Mutations in a minibinder against a Devosia carrier domain-containing protein

The target is a carrier domain-containing protein from unclassified Devosia, possibly a single domain of it: MTEAEARRLIVEALHQTARSFNNPVVSARLQAPDGDLELGELELDSLDLVEWSVEIEKRSGAALDTADLAAATRLSDVVKTVMAKAG

The starting binder is: GPTERELKARIRALFVRFVEAVRRGDEEAARRIREEFRRAYEELYAVRYEDEADDPEARRRFEELGRRRADLLLDRVERKGADEFLALLRLAR

The predicted pose of the binder on its target:
């Protein structure tokens, strides 16, 4: 799986979980194919994080655990983890 | 009817209760909470996708997706154990 493919799956999973973002900077970063951002900018609550991780696993086969999410600070960290775990 | 925000708060409370029931090995409580959790997710998906559910069959499909999402989440709690998801809850704001 390529970095671009992994990023696309992760962003699609995010939109399935947290449908939209009112922050135009966040929205633009997500739309850009190589955009990155701090995960705190997404303003996800705990239920959003659980749903996001489950949807990522469904789409990619990569099972993100709590340590993976706690270590991730940027969207690109999640992309790298998914690439490492996806078969 | 309840708003998406209200439903998410209810679901979060049910999730915490489910995790606690699993932690203490209370299978009957876990089963009852799962049923409440399923219903709350069905309502959440009906509200969340109201604009895309323009006929009764589409609405039923979104409700079914909500139920499947609910089971998927709680099945992972049972497989991975309660502590995994309590830590994940602490990462959120």
């Amino acid at each position: 799986m390529t970095e671009a493919e992994a990023r696309r799956l992760i962003v699609e999973a995010l939109h399935q979980t947290a449908r939209s973002f009112n922050n135009p900077v966040v929205s633009a970063r997500l739309q850009a194919p190589d955009g990155d951002l701090e995960l705190g900018e997404l303003e996800l609550d705990s239920l959003d994080l659980v749903e996001w991780s489950v949807e990522i696993e469904k789409r990619s086969g990569a099972a993100l655990d709590t340590a993976d999410l706690a270590a991730a600070t940027r969207l690109s960290d999640v992309v790298k983890t998914v690439m490492a775990k996806a078969g | 009817g309840p708003t998406e925000r209200e439903l998410k708060a209810r679901i979060r409370a049910l999730f915490v209760r489910f995790v606690e029931a699993v932690r203490r090995g209370d299978e009957e409580a876990a089963r009852r909470i799962r049923e409440e959790f399923r219903r709350a997710y069905e309502e959440l998906y009906a509200v969340r996708y109201e604009d895309e559910a323009d006929d009764p069959e589409a609405r039923r499909r979104f409700e079914e997706l909500g139920r499947r999402r609910a089971d998927l989440l709680l099945d992972r709690v049972e497989r991975k154990g309660a502590d995994e998801f309590l830590a994940l809850l602490r990462l959120a704001r």

All structures and effects on binding described here are computed by a model, and none is measured.

The first mutant changes the binder's A to T at position 87 and L to M at position 88. Predicted affinity stays about the same, so the starting binder remains the parent sequence. T87 rests on the target's T66 as alanine does, and M88 covers the same target residues as leucine, V50 and L69. A salt bridge from binder R48 to target E51 disappears at no evident cost.

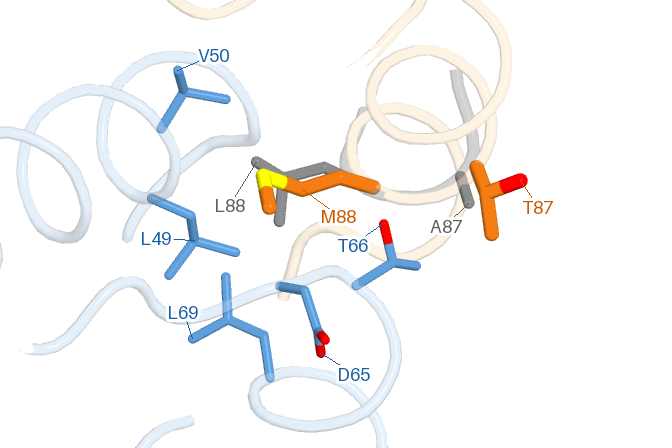
Binder mutations L88M and A87T beside target V50, T66 and L69, with old side chains gray, new ones orange and target residues blue. These views use one predicted model apiece and draw its polar contacts as dashes; the discussion ignores those that don't recur across predictions.

Next come Y to L at position 49 and E to Q at position 84. By the model, this mutant is about as likely to bind as the parent sequence, and it is not kept. Leucine cannot replace the hydrogen bonds from Y49 to target Q16. Of the contacts E84 makes with target D65 and T66, glutamine retains only a backbone hydrogen bond to T66. The lost polar contacts appear to contribute little.

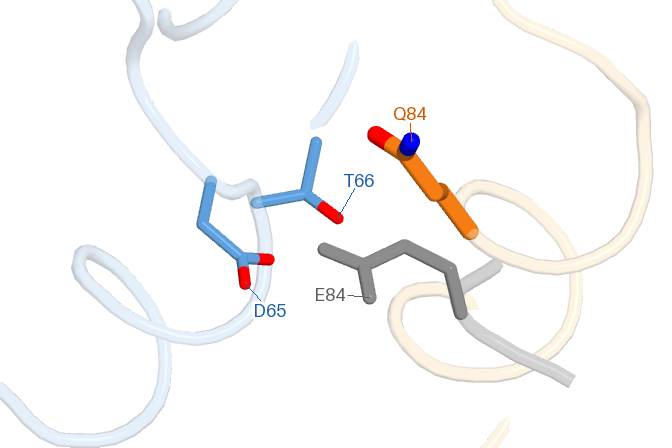
Binder mutation E84Q near target D65 and T66.

With R to M at position 48 and L to I at position 91, predicted affinity falls. In the parent sequence, R48 touches target R19 and pairs with E51, while L91, in the binder's fifth helix, lies against target L69 and A70. The model cannot place the mutant with confidence, so there are no new contacts to show which mutation is responsible.

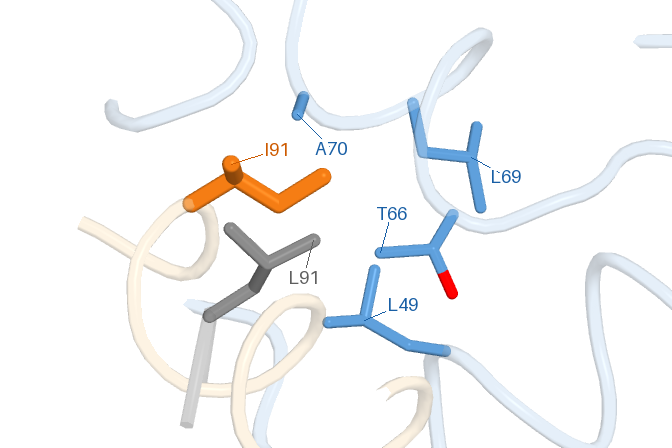
Binder mutation L91I with target T66, L69 and A70.

Combining F to Y at position 37 with E to G at position 84 gives what is expected to be a weaker binder. Again no reliable complex emerges. F37 has no lasting contact with the target, so a hydroxyl there might act through the binder's own fold. Glycine removes the side chain that meets target T66 and may also loosen the fifth helix.

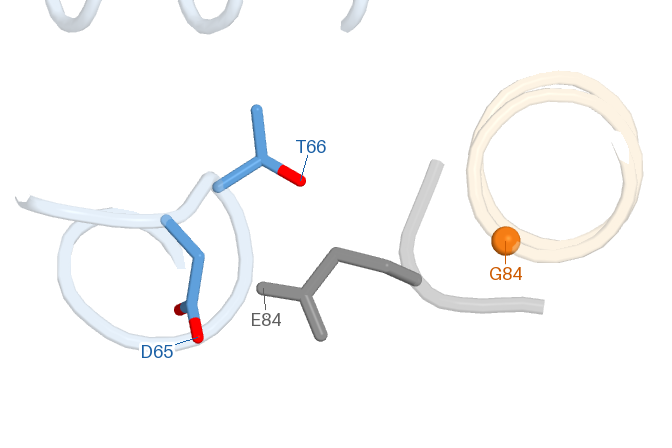
Binder mutation E84G beside target D65 and T66.

A mutant with L to I at position 44 and R to L at position 48 is less likely to bind, by the model, and its position on the target is uncertain. L44 is a loop residue that only grazes target E51. Both unsuccessful replacements of R48 so far are hydrophobic, which may suit the charged surroundings of target R19 and E51 poorly, although each comes with a second mutation.

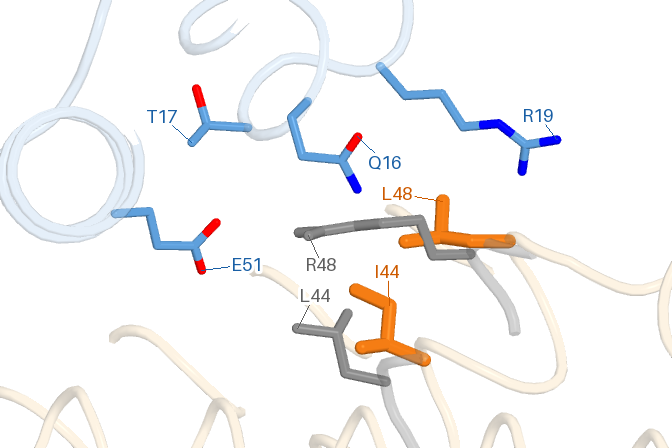
Binder mutations R48L and L44I near target Q16, R19 and E51.

Changing I to K at position 11 and L to Q at position 65 raises predicted affinity, and this mutant becomes the parent sequence. In the first helix, lysine keeps the isoleucine's contact with target L47 and adds a salt bridge to E51, which binder R48 gives up. A long carbon chain with a charged tip suits a hydrophobic spot bordered by acids. Binder F15 also settles against L47. Position 65 makes no steady target contact either way, but an indirect contribution cannot be excluded.

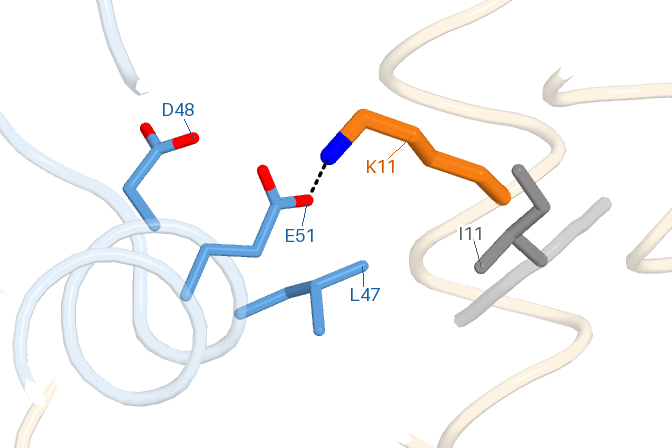
Binder mutation I11K with target L47, D48 and E51.

After L to F at position 72 and R to L at position 76, both in the fourth helix, the model expects weaker binding. Phenylalanine still meets target V54. Leucine at 76, however, only skims V50 and V54, whereas arginine lies against V54, pairs with target E57 and hydrogen bonds to the backbone of L64. Binder R48 also loses its hydrogen bond to target R19. Either the losses or the bulkier ring could be responsible.

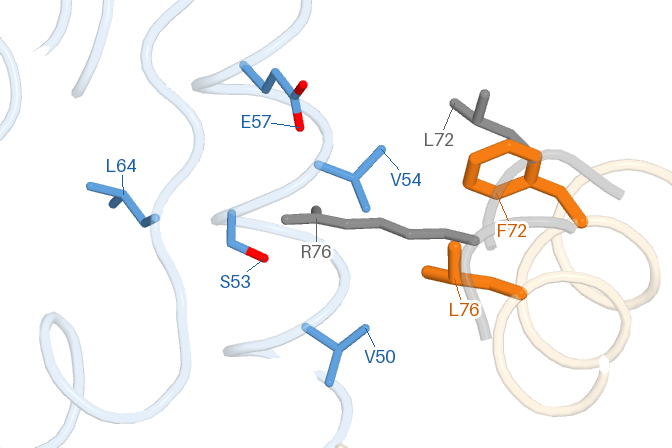
Binder mutations R76L and L72F near target V50, V54, E57 and L64.

The pair E to G at position 52 and L to W at position 88 leaves predicted affinity essentially unchanged, and the parent sequence stands. Glycine forfeits a salt bridge with target R19, while tryptophan adds target L49 to the V50, T66 and L69 that leucine already reaches. The effects may cancel or may both be small, but position 88 evidently has room for a large ring.

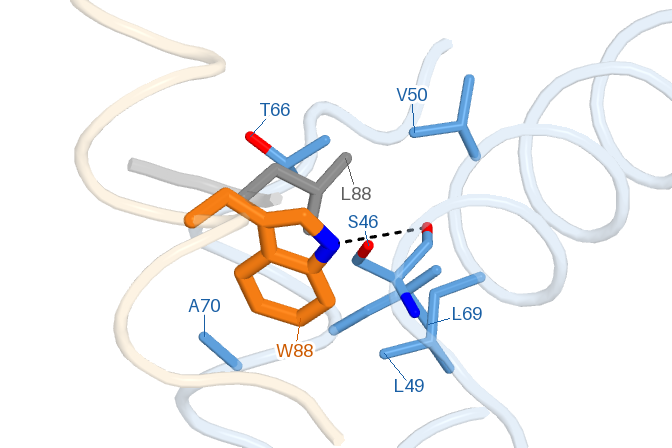
Binder mutation L88W among target L49, V50, T66 and L69.

Predicted affinity falls with F to W at position 85 and R to W at position 93. W85 keeps the contact with target V50, and W93, at the binder's C-terminus, spreads over target L39, L44, L49 and W52, where arginine touches only L49. The contacts do not explain the decline. Tryptophan may fit poorly at 85, and a wider hydrophobic footprint is clearly no guarantee of improvement.

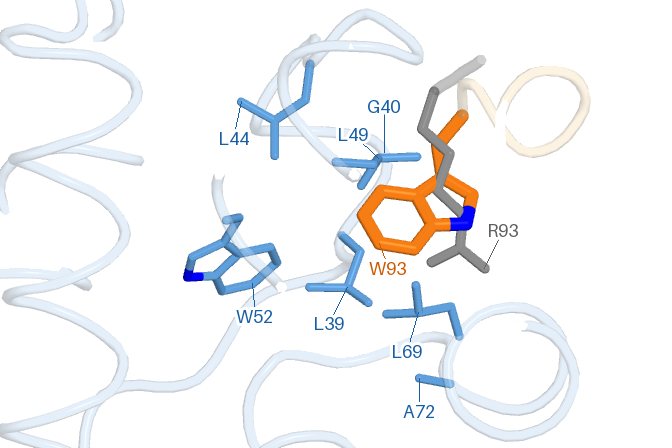
Binder mutation R93W with target L39, L44, L49 and W52.

The mutant with F to I at position 85 and A to T at position 87 is expected to be a weaker binder. The shorter isoleucine no longer reaches target V50, and binder Y41 stops leaning on target E51, while T87 makes fuller contact with T66. Since threonine at 87 is tolerated in the first mutant, the loss of phenylalanine is the likelier cause.

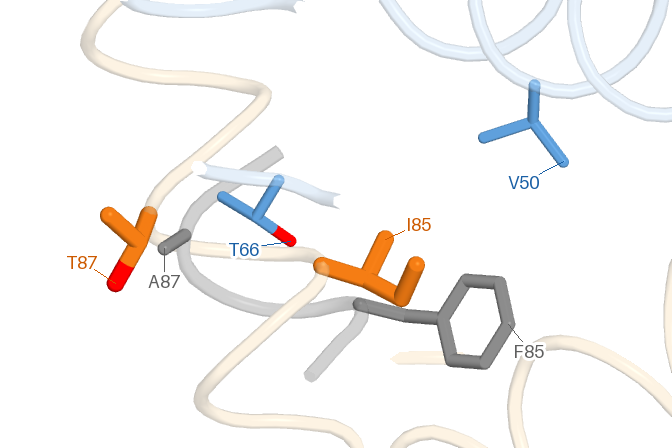
Binder mutations F85I and A87T beside target V50 and T66.

With E to L at position 63 and R to T at position 76, predicted affinity rises, and both mutations pass into the parent sequence. Threonine holds the contact with target V54 but gives up the arginine's bonds to E57 and L64, so their absence alone probably does not explain the earlier result with leucine. Binder L91 gains contact with target L69, and binder E52 loses its pairing with R19. L63 makes no steady target contact and may help by favoring the helix. The two mutations' shares cannot be separated.

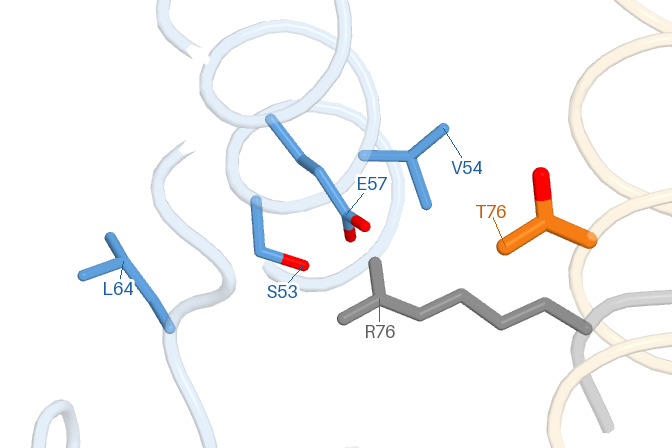
Binder mutation R76T near target S53, V54, E57 and L64.

Introducing A to D at position 87 and L to K at position 91 makes no real difference to predicted affinity, and neither is retained. Aspartate leaves target T66, and lysine merely brushes A70, where leucine covers T66, L69 and A70. Binder L88 and L89 also lose contact with target L69 and S46, respectively. This edge of the interface seems fairly forgiving.

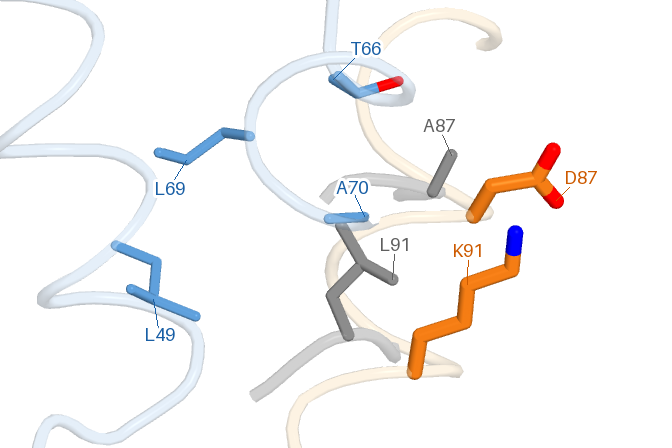
Binder mutations L91K and A87D with target T66, L69 and A70.

A mutant carrying R to E at position 12 and F to V at position 15 is far less likely to bind, by the model. In the parent sequence, R12 hydrogen bonds to target S46 and lies along L47, and F15 covers L47 and V50. Both replacements are left with only marginal contact, and binder L88 comes off V50 too. New contacts, including a salt bridge from binder R79 to target E57, do not compensate. The first helix seems to need its hold on this hydrophobic patch.

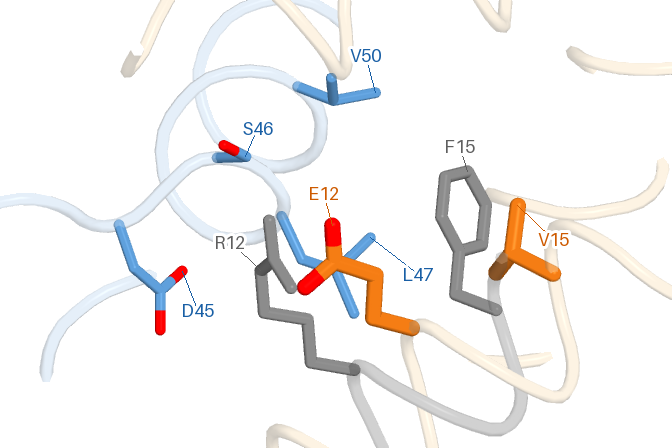
Binder mutations R12E and F15V near target D45, S46, L47 and V50.

Predicted affinity holds level with K to A at position 11 and L to F at position 88, so the parent sequence is unchanged. Alanine loses the salt bridge to target E51 and most of the contact with L47. Phenylalanine adds target T66 to V50 and L69. Either the ring offsets the loss, or K11 matters less than its contacts suggest.

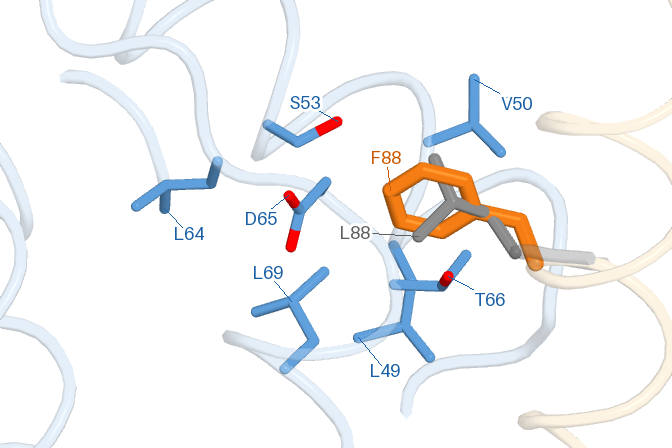
Binder mutation L88F among target V50, T66 and L69.

When K to T at position 8 is paired with F to Y at position 62, predicted affinity drops. Threonine is short and uncharged, and the lysine's salt bridge to target D48 is lost. Neither ring at 62 touches the target consistently. The missing positive charge is the more direct explanation, though the tyrosine could affect the binder's own packing.

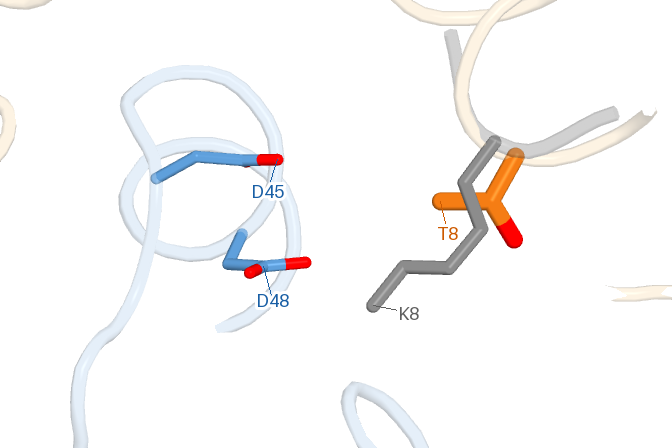
Binder mutation K8T beside target D45 and D48.

The combination of R to E at position 12 and R to M at position 48 is expected to bind more weakly. E12 still touches target L47, but it loses the hydrogen bond to S46 and puts a negative charge near D45. Binder K8 also parts from target D48, and M48 lacks the arginine's contacts with target R19. Repulsion from the target's acids is a plausible contributor here and in the earlier mutant with E12.

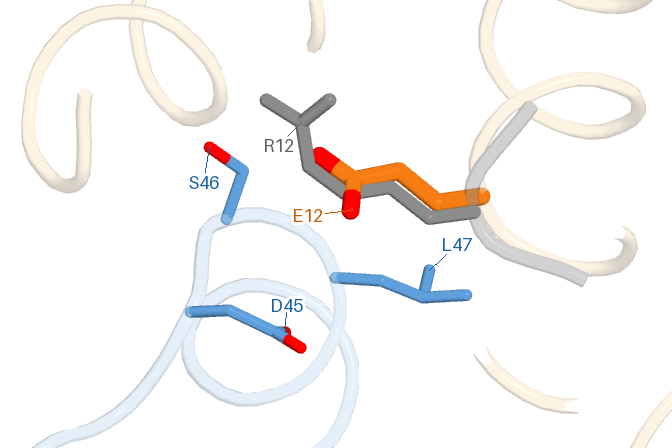
Binder mutation R12E with target D45, S46 and L47.

With F to V at position 15 and E to G at position 84, predicted affinity falls sharply. Valine again loses target V50 and scarcely reaches L47, binder L88 again leaves V50, and glycine gives up the hydrogen bonds to target T66. Added hydrogen bonds to target Q16 do not rescue the mutant. The two large declines share valine at 15, which points to the phenylalanine as an anchor, although its partner mutations may each add to the damage.

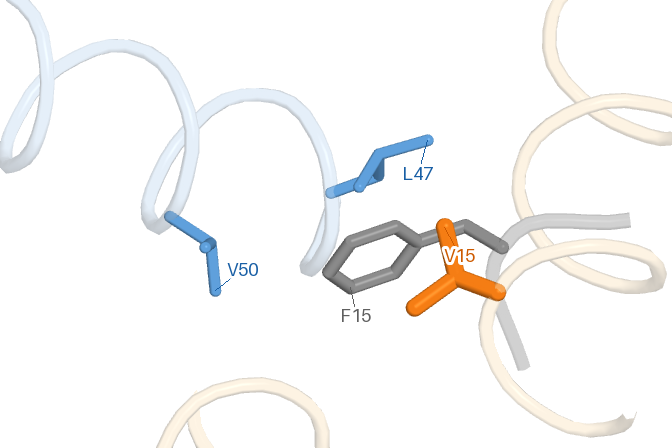
Binder mutation F15V beside target L47 and V50.

Changing Y to P at position 45 and E to P at position 84 yields what is expected to be a stronger binder, and it becomes the parent sequence. Neither proline gains a contact: P45, in a loop, loses a slight touch on target Q16, and P84 loses the hydrogen bonds to T66. Elsewhere, binder R69 trades its salt bridge with target E55 for hydrogen bonds to the backbone of Q16 and T17, and binder L72 reaches target K58, while binder K11 and R48 come away from L47 and R19. The prolines may stiffen the backbone in a favorable shape. That would fit position 84, where glutamine is tolerated and both mutants with flexible glycine fare worse.

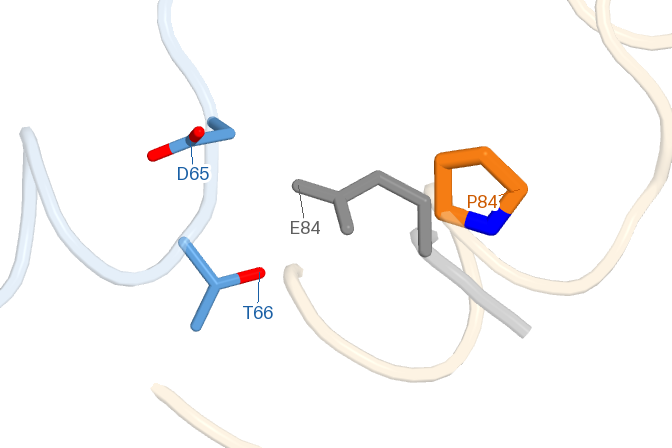
Binder mutation E84P near target D65 and T66.

A mutant with R to Q at position 48 and L to Q at position 91 is less likely to bind, by the model. Position 48 now has no steady target contact with either side chain. Q91 loses the leucine's contacts with target T66, L69 and A70, and binder R12 and L89 slip off target L47 and S46. The lost packing may matter, but lysine is tolerated at 91 in an earlier parent sequence. Every mutant that replaces R48 fares worse, so an indirect role for that arginine is also possible.

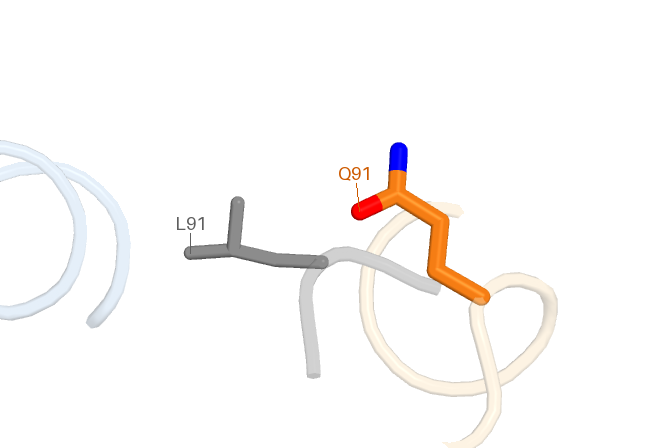
Binder mutation L91Q, with the old binder overlaid on the new pose and no target residue near enough to draw.

The best design is the parent sequence carrying I11K, L65Q, E63L, R76T, Y45P and E84P. It is predicted to bind far better than the starting binder, with a confidently modelled interface. Its sequence is: GPTERELKARKRALFVRFVEAVRRGDEEAARRIREEFRRAYEELPAVRYEDEADDPEARRRFLEQGRRRADLLLDTVERKGADPFLALLRLAR

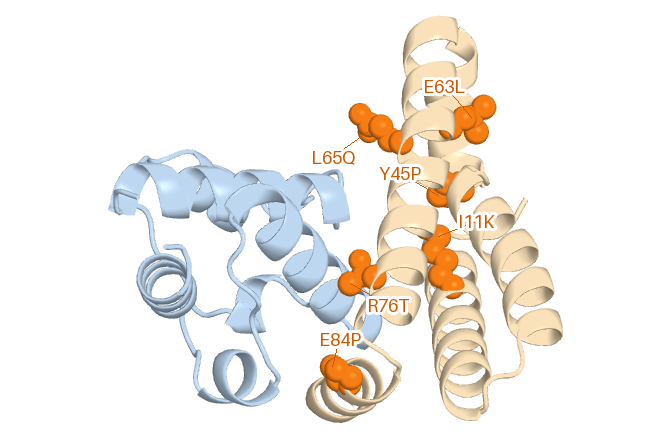
The whole final complex, with the target pale blue, the binder pale orange and side chains that differ from the start as orange spheres.

The predictions favor a binder that covers the target's L47, V50 and V54 with well-fitted, largely hydrophobic side chains. Phenylalanine at binder position 15, spanning L47 and V50, has the strongest support. F85 on V50 is preferred to both isoleucine and tryptophan, and L72, L73 and T76 cover V54. Position 88 accepts leucine, methionine or a large aromatic ring without clear gain, and leucine is the safest choice at 91, against target T66, L69 and A70.

Around this patch, the model favors positive charge facing the target's acids, especially binder K8 and R12 at D45 and D48. In the best design, binder R69 and Y41 meet target E51, while binder R68 and K80 pair with target E55 and E57. Side-chain hydrogen bonds from positions 49 and 84 and the salt bridge from 76 appear dispensable, and the prolines at 45 and 84 are favored as a pair. The predictions argue against a small residue at 15, an acid at 12, loss of the lysine at 8, glycine at 84, replacement of R48 and tryptophans at both 85 and 93. Because every mutant carries two mutations, each single-position preference remains an inference.